Minibinder variants against a Halorussus tail assembly chaperone

Target sequence, possibly one domain of the protein: MTRNETRIDFAEERDRLDAKLDELAEVVAETDEESVEHEEAVMEANQIESQFLPGLHWASEEFDDSTVRIGGLTTGERGRVLDRVRAAQRQQVGFDPAEGPPEGLATPFWCAAGIEEAPFLDGHEFETKVRAVRSLPPQFTAWLEHRIDDLTTLDHDTGNSFAARVEAKKRRSGRDSSTPEQS

Starting binder, 67 residues: SRRERRRRLLRRKLKALRHAQRKFEEQQQAIEDADDGDDGDVQMFDLERRYRKKLGAIERAYQSRLQ

In silico complex, binder last:
């Protein structure tokens, strides 16, 4: 069992993401087109519109607005996923260890490790879950991976890292309305 | 003009890509400096995965806006 578990209702999640789009639209309207905050809001809104909502609309239709139960990955589960991704990567044509895994290669393994319950699962064995996830639309698995990733990453990369603290301080210092965007 | 708007968007895309690369390199260096063995391998895997996802998000966002 993972430590940071949550249950997500597909219909409620669609409503949450719709509300998030409204928030992001306000951020986009209120921020400098050249700012990092503007760019991040645009990227998040695009991801919601192009992947997450289409995936959840599919899932609601397919499973009658069911739920999933997910959890963040433990250290051991992350190690298992790493091993499986490395094994899958070595089998790819044109394998280049310097490039790292392509986007999406880890998704079935990450999702399989993080799902506890879902309408598309036949059992709880890891490899059975991998096969189930591989049969799902990529827009839906992108959403699922994202939510599991949020539970796994304890916000280290976005709120508490030294780099994030430096960026926050730069934004406060640069919030003088007359400071021009550079580079 | 439409051509000038497109040039501005492409310049912004390149700026976003370089910013993402710079952040990746800083975090990569931090993981290497910690030299935490197997935990470092897992941290590097997570970082590379997030970086690849970030690059994909940038590409999709600018592809949409460039139409």
């Amino acid at each position: 069992m993972t430590r940071n578990e949550t249950r997500i209702d597909f219909a409620e999640e669609r409503d949450r993401l719709d509300a998030k789009l409204d928030e992001l639209a306000e951020v986009v309207a209120e921020t400098d087109e050249e700012s990092v905050e503007h760019e991040e809001a645009v990227m998040e809104a695009n991801q919601i519109e192009s992947q997450f909502l289409p995936g959840l609309h599919w899932a609601s239709e397919e499973f009658d607005d069911s739920t999933v139960r997910i959890g963040g990955l433990t250290t051991g589960e992350r190690g298992r996923v790493l091993d499986r991704v490395r094994a899958a990567q070595r089998q790819q044509v044109g394998f280049d260890p310097a490039e790292g895994p392509p986007e999406g290669l880890a998704t079935p393994f990450w999702c399989a490790a993080g799902i506890e319950e879902a309408p598309f699962l036949d059992g709880h064995e890891f490899e059975t879950k991998v096969r189930a996830v591989r049969s799902l639309p990529p827009q839906f698995t992108a959403w699922l991976e994202h939510r599991i990733d949020d539970l796994t990453t304890l916000d280290h990369d976005t709120g508490n890292s030294f780099a994030a603290r430096v960026e926050a301080k730069k934004r406060r210092s640069g919030r003088d309305s007359s400071t021009p965007e550079q580079s | 003009s439409r051509r000038e708007r497109r040039r501005r968007l492409l310049r912004r895309k390149l700026k976003a890509l370089r910013h993402a690369q710079r952040k990746f390199e800083e975090q990569q260096q931090a993981i290497e400096d910690a030299d935490d063995g197997d935990d470092g391998d897992v941290q590097m895997f997570d970082l590379e995965r997030r970086y690849r996802k970030k690059l994909g998000a940038i590409e999709r966002a600018y592809q949409s806006r460039l139409q």

The site on the target was largely helical. It included acidic residues (E33, E39, E103, E145, D149), a nonpolar patch (V81, L82, V85, A106, W110) beside R78, and a helical face bearing M43 and N46. The starting binder met it mainly with its second helix. All structures were computed, and every statement about binding rests on a predicted rating of the interface, with nothing measured. Each variant was made from the best design so far, called the parent, and compared with it.

A to S at position 61, in the binder's second helix, came out ahead in the prediction and was kept. The alanine had rested against target N46, whereas the serine only grazed target V42, M43 and N46. A small hydroxyl group may suit this partly polar surface, but the contacts did not explain the gain.

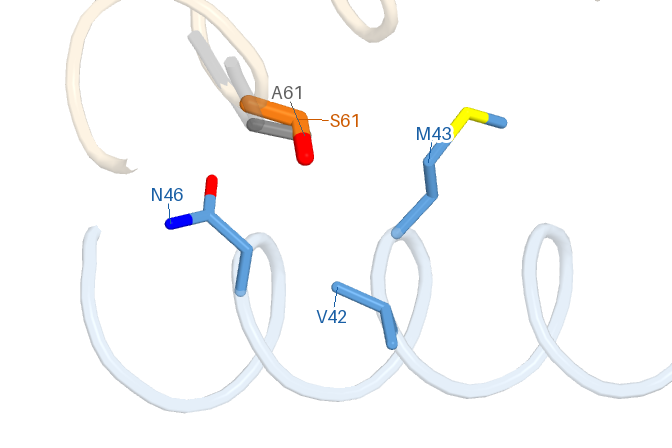
A to S at binder position 61 near target V42, M43 and N46, with the old side chain gray, the new one orange and target residues blue. Throughout, dashed lines are the polar contacts of just the one model drawn; the text counts only contacts that most of the models share.

S to I at position 64 scored above the parent and was carried forward. The serine had hardly reached target N46, while the larger isoleucine packed against it. Binder S61 also gained a hydrogen bond to N46, although binder R52 lost one to the backbone of target P101. Closer contact with N46 from two positions probably accounted for the gain.

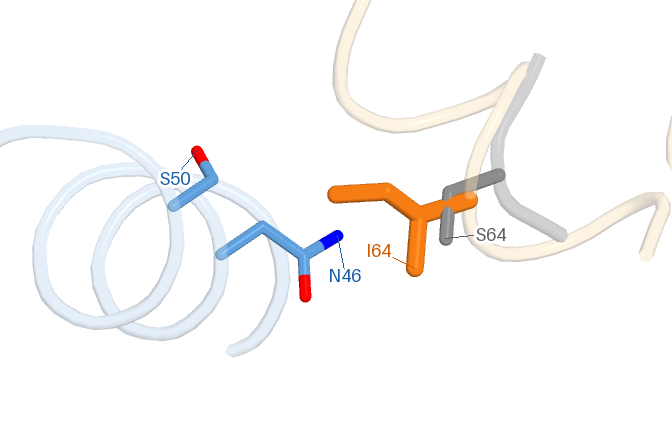
S to I at binder position 64, with target N46 and S50.

R to Y at position 49 came out behind in the prediction. In the middle of the second helix, the arginine had lain against target A106 and W110 and formed salt bridges with target E145 and D149. Tyrosine preserved the packing and hydrogen-bonded to E145, but could make neither salt bridge. This suggested that the acidic pair favored a positive charge, and the arginine stayed.

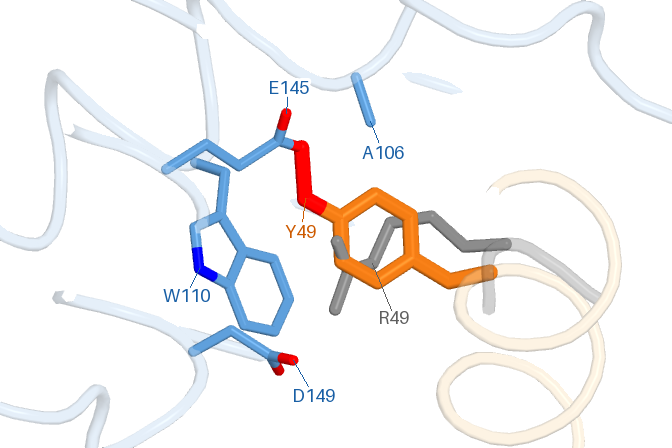
R to Y at binder position 49, with target A106, W110, E145 and D149.

V to I at position 42 was predicted to be tolerated, scoring about level with the parent. The valine had packed against target R78, and the slightly longer isoleucine reached target G79 as well. The extra contact brought no clear benefit, and the parent was unchanged.

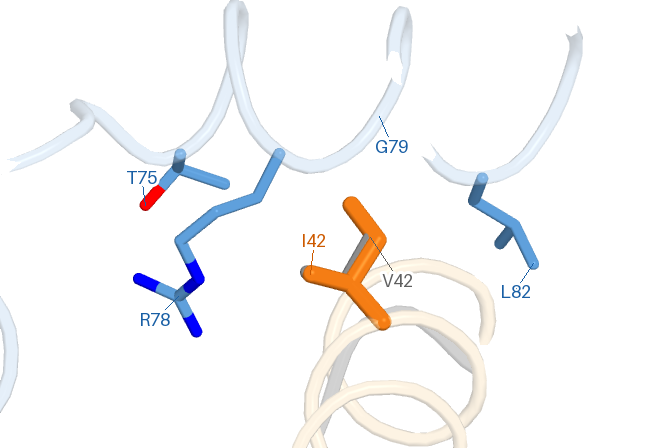
V to I at binder position 42, with target T75, R78, G79 and L82.

K to Y at position 13, in the first helix, was predicted to be very damaging and was dropped. Neither side chain made steady contact with the target. Elsewhere, binder R12 lost its packing with target E34, binder S61 its packing with target N46, and binder Y62 its hydrogen bond to target E39. The effect may have been indirect, and the contacts left its size unexplained.

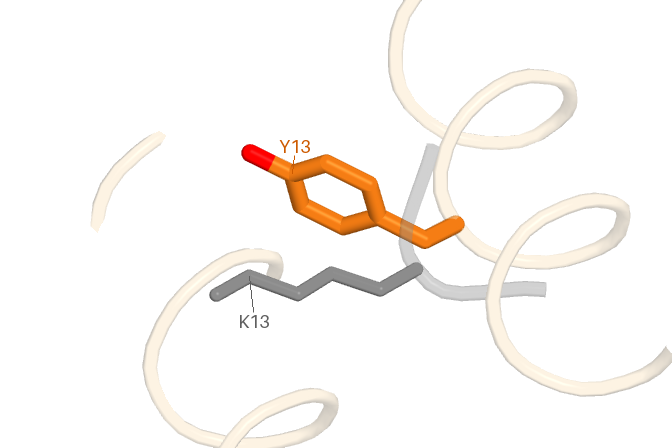
K to Y at binder position 13, with no target residue close enough to be drawn.

S to F at position 61 scored far below the parent and was discarded. The serine had fitted against target M43 and N46, hydrogen-bonding to the latter. Phenylalanine lay against target V42 and M43 without that bond, and the binder shifted on the target. Binder R49, K54 and I64 lost their packing with target A106, M43 and N46, respectively. The ring was probably too bulky for this spot.

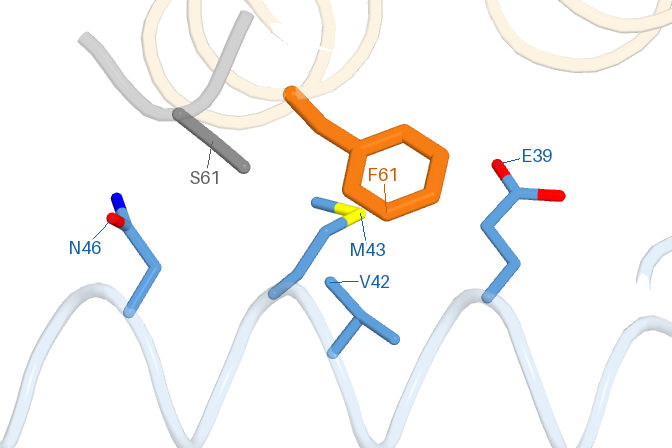
S to F at binder position 61, with target E39, V42, M43 and N46.

Y to H at position 62 came out far behind in the prediction, so the tyrosine remained. It had both packed against target E39 and hydrogen-bonded to it, whereas histidine made no lasting target contact. Binder R12 and S61 also lost packing with target E34 and N46. The shorter side chain may have been unable to reach E39 and support this end of the interface.

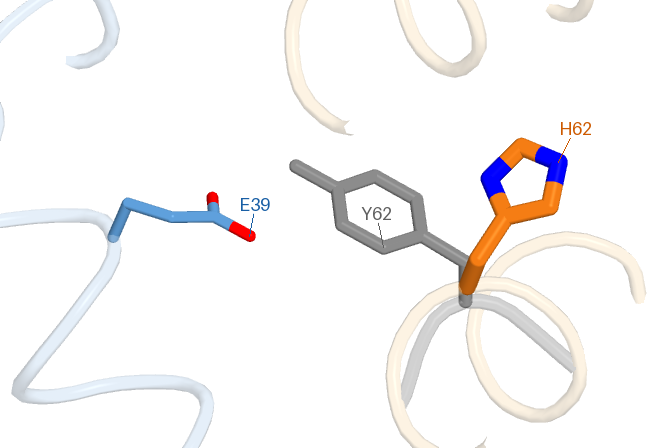
Y to H at binder position 62, with target E39.

R to Q at position 65, near the end of the second helix, left the prediction essentially unchanged and was not adopted. Glutamine kept the arginine's contact with target V42 but gave up its salt bridge to target E39. That charge pair appeared dispensable, perhaps because binder R12 offered E39 another positive partner.

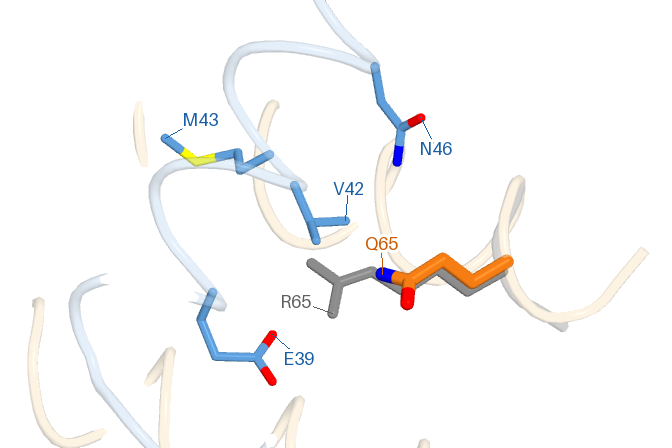
R to Q at binder position 65, with target E39, V42, M43 and N46.

A variant combining A to F at position 16, R to I at position 49, S to N at position 61 and I to F at position 64 scored far below the parent and was set aside. Binder F16 packed against target E39, E40 and M43, where alanine had only brushed E39. Binder I49 touched target P101 in place of the arginine's packing and salt bridges. Binder N61 kept the hydrogen bond to target N46, but F64 lost touch with the target, and the whole binder shifted. Losing the charge at position 49 plausibly contributed, though no single substitution could be blamed.

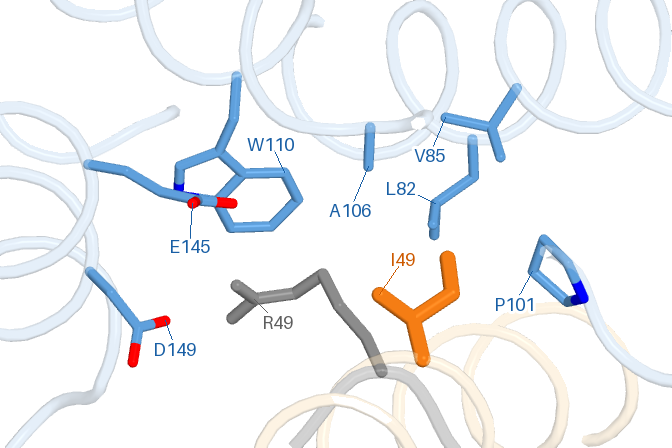
R to I at binder position 49, with target residues including P101, A106, W110, E145 and D149.

Together, R to E at position 6, D to L at position 39, V to I at position 42 and R to Q at position 65 were predicted to be advantageous, and all four entered the parent. Binder position 6 had no steady target contact before or after. Binder L39 skimmed target T75, as the aspartate had, and also D155. Binder I42 added contact with target G79, and Q65 replaced the salt bridge to target E39 with a hydrogen bond. Binder K54 gained a salt bridge to target E40 and H19 packed against target V36, while binder Y62 lost its hydrogen bond to E39. The substitutions at 42 and 65 had each been neutral alone, but the gain could not be assigned to any one of the four.

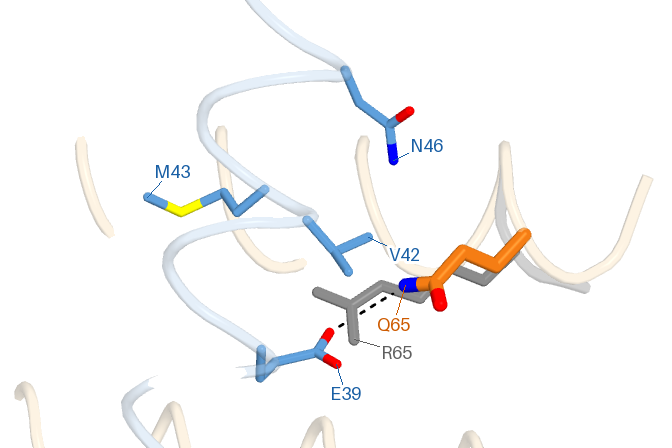
R to Q at binder position 65, with target E39, V42, M43 and N46.

I to S at position 64 came out behind in the prediction, and the isoleucine was retained. Serine traded the packing against target N46 for a hydrogen bond to it, while binder S61 and Q65 lost their hydrogen bonds to target N46 and E39. As in the earlier comparison of these two residues, nonpolar packing here seemed to help the neighboring polar contacts.

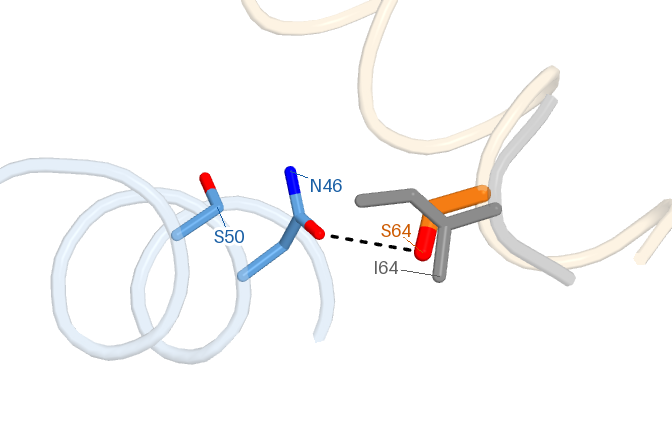
I to S at binder position 64, with target N46 and S50.

R to N at position 49 was predicted to be severely damaging and was rejected. The binder could no longer be placed on the target with confidence, so no new contacts could be read. Short and uncharged, asparagine presumably could replace neither the arginine's packing against target A106 and W110 nor its salt bridges to target E145 and D149.

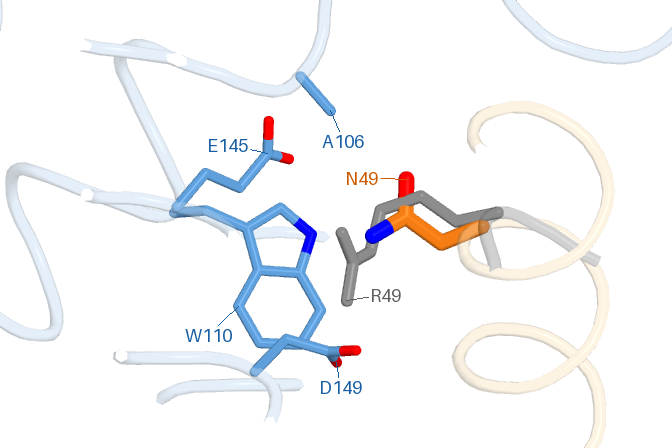
R to N at binder position 49, with target A106, W110, E145 and D149.

K to W at position 53 scored below the parent, which kept its lysine. One helical turn from binder R49, the lysine had formed salt bridges with the same target residues, E145 and D149. Tryptophan lay against both and against target H146, but the added surface apparently did not make up for the lost charge.

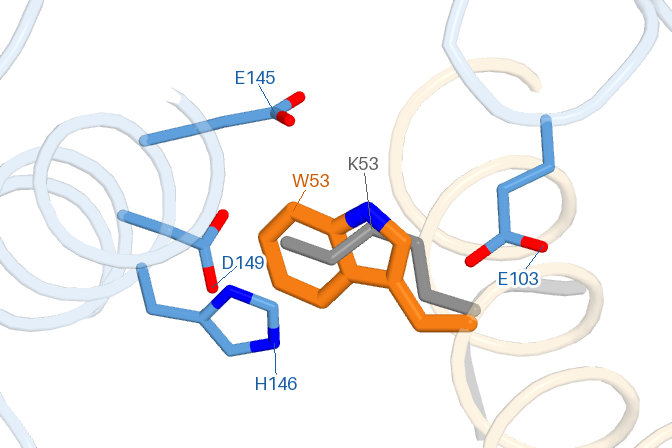
K to W at binder position 53, with target E103, E145, H146 and D149.

I to L at position 58 came out ahead in the prediction and was kept. In this parent the isoleucine made only marginal contact with target M43, whereas leucine packed against it. Binder A16 and K54 also gained packing with target E39 and E40, while binder R12 lost its packing with E39. Leucine branches farther from the backbone, which may have fitted the methionine better.

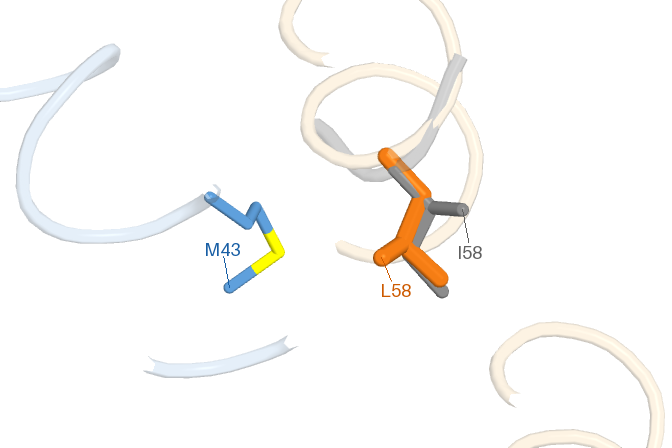
I to L at binder position 58, with target M43.

D to E at position 41 scored about the same as the parent and was not carried forward. The aspartate, in the second helix, had scarcely touched target L82. The longer glutamate packed against target L82 and R86 and formed a salt bridge with R86. This charge pair at the edge of the site may have been too exposed to water to add much.

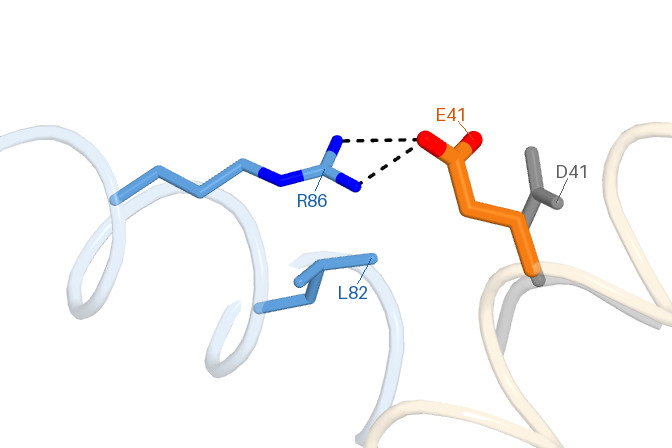
D to E at binder position 41, with target L82 and R86.

The best design carried E6, L39, I42, L58, S61, I64 and Q65. It scored far above the starting binder, and its interface was predicted with confidence.

Final sequence: SRRERERRLLRRKLKALRHAQRKFEEQQQAIEDADDGDLGDIQMFDLERRYRKKLGALERSYQIQLQ

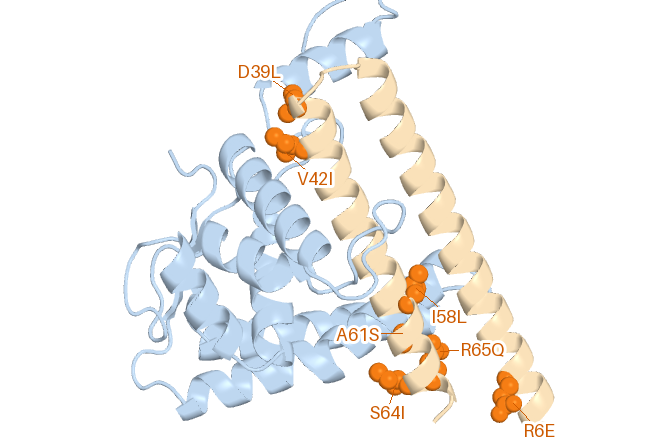
The final complex, with the target pale blue, the binder pale orange and side chains that differ from the start shown as orange spheres.

Overall, the predictions favored long, positively charged side chains at binder positions 49 and 53, facing target E145 and D149, with R49 also lying against target A106 and W110. Around target M43 and N46, they favored leucine at binder position 58, a small polar serine at 61 and isoleucine at 64. Binder F45 on the nonpolar patch, D46 paired with target R78, and basic first-helix residues near target E33, E34 and E39 also supported the modelled interface, but were not varied. Binder position 42 accepted valine or isoleucine, and 65 arginine or glutamine, while an extra salt bridge from 41 brought no clear gain. The changes to avoid, by these predictions, were loss of charge at 49 or 53, phenylalanine at 61, serine at 64, histidine at 62 and tyrosine at 13, even though that last position made no steady contact with the target.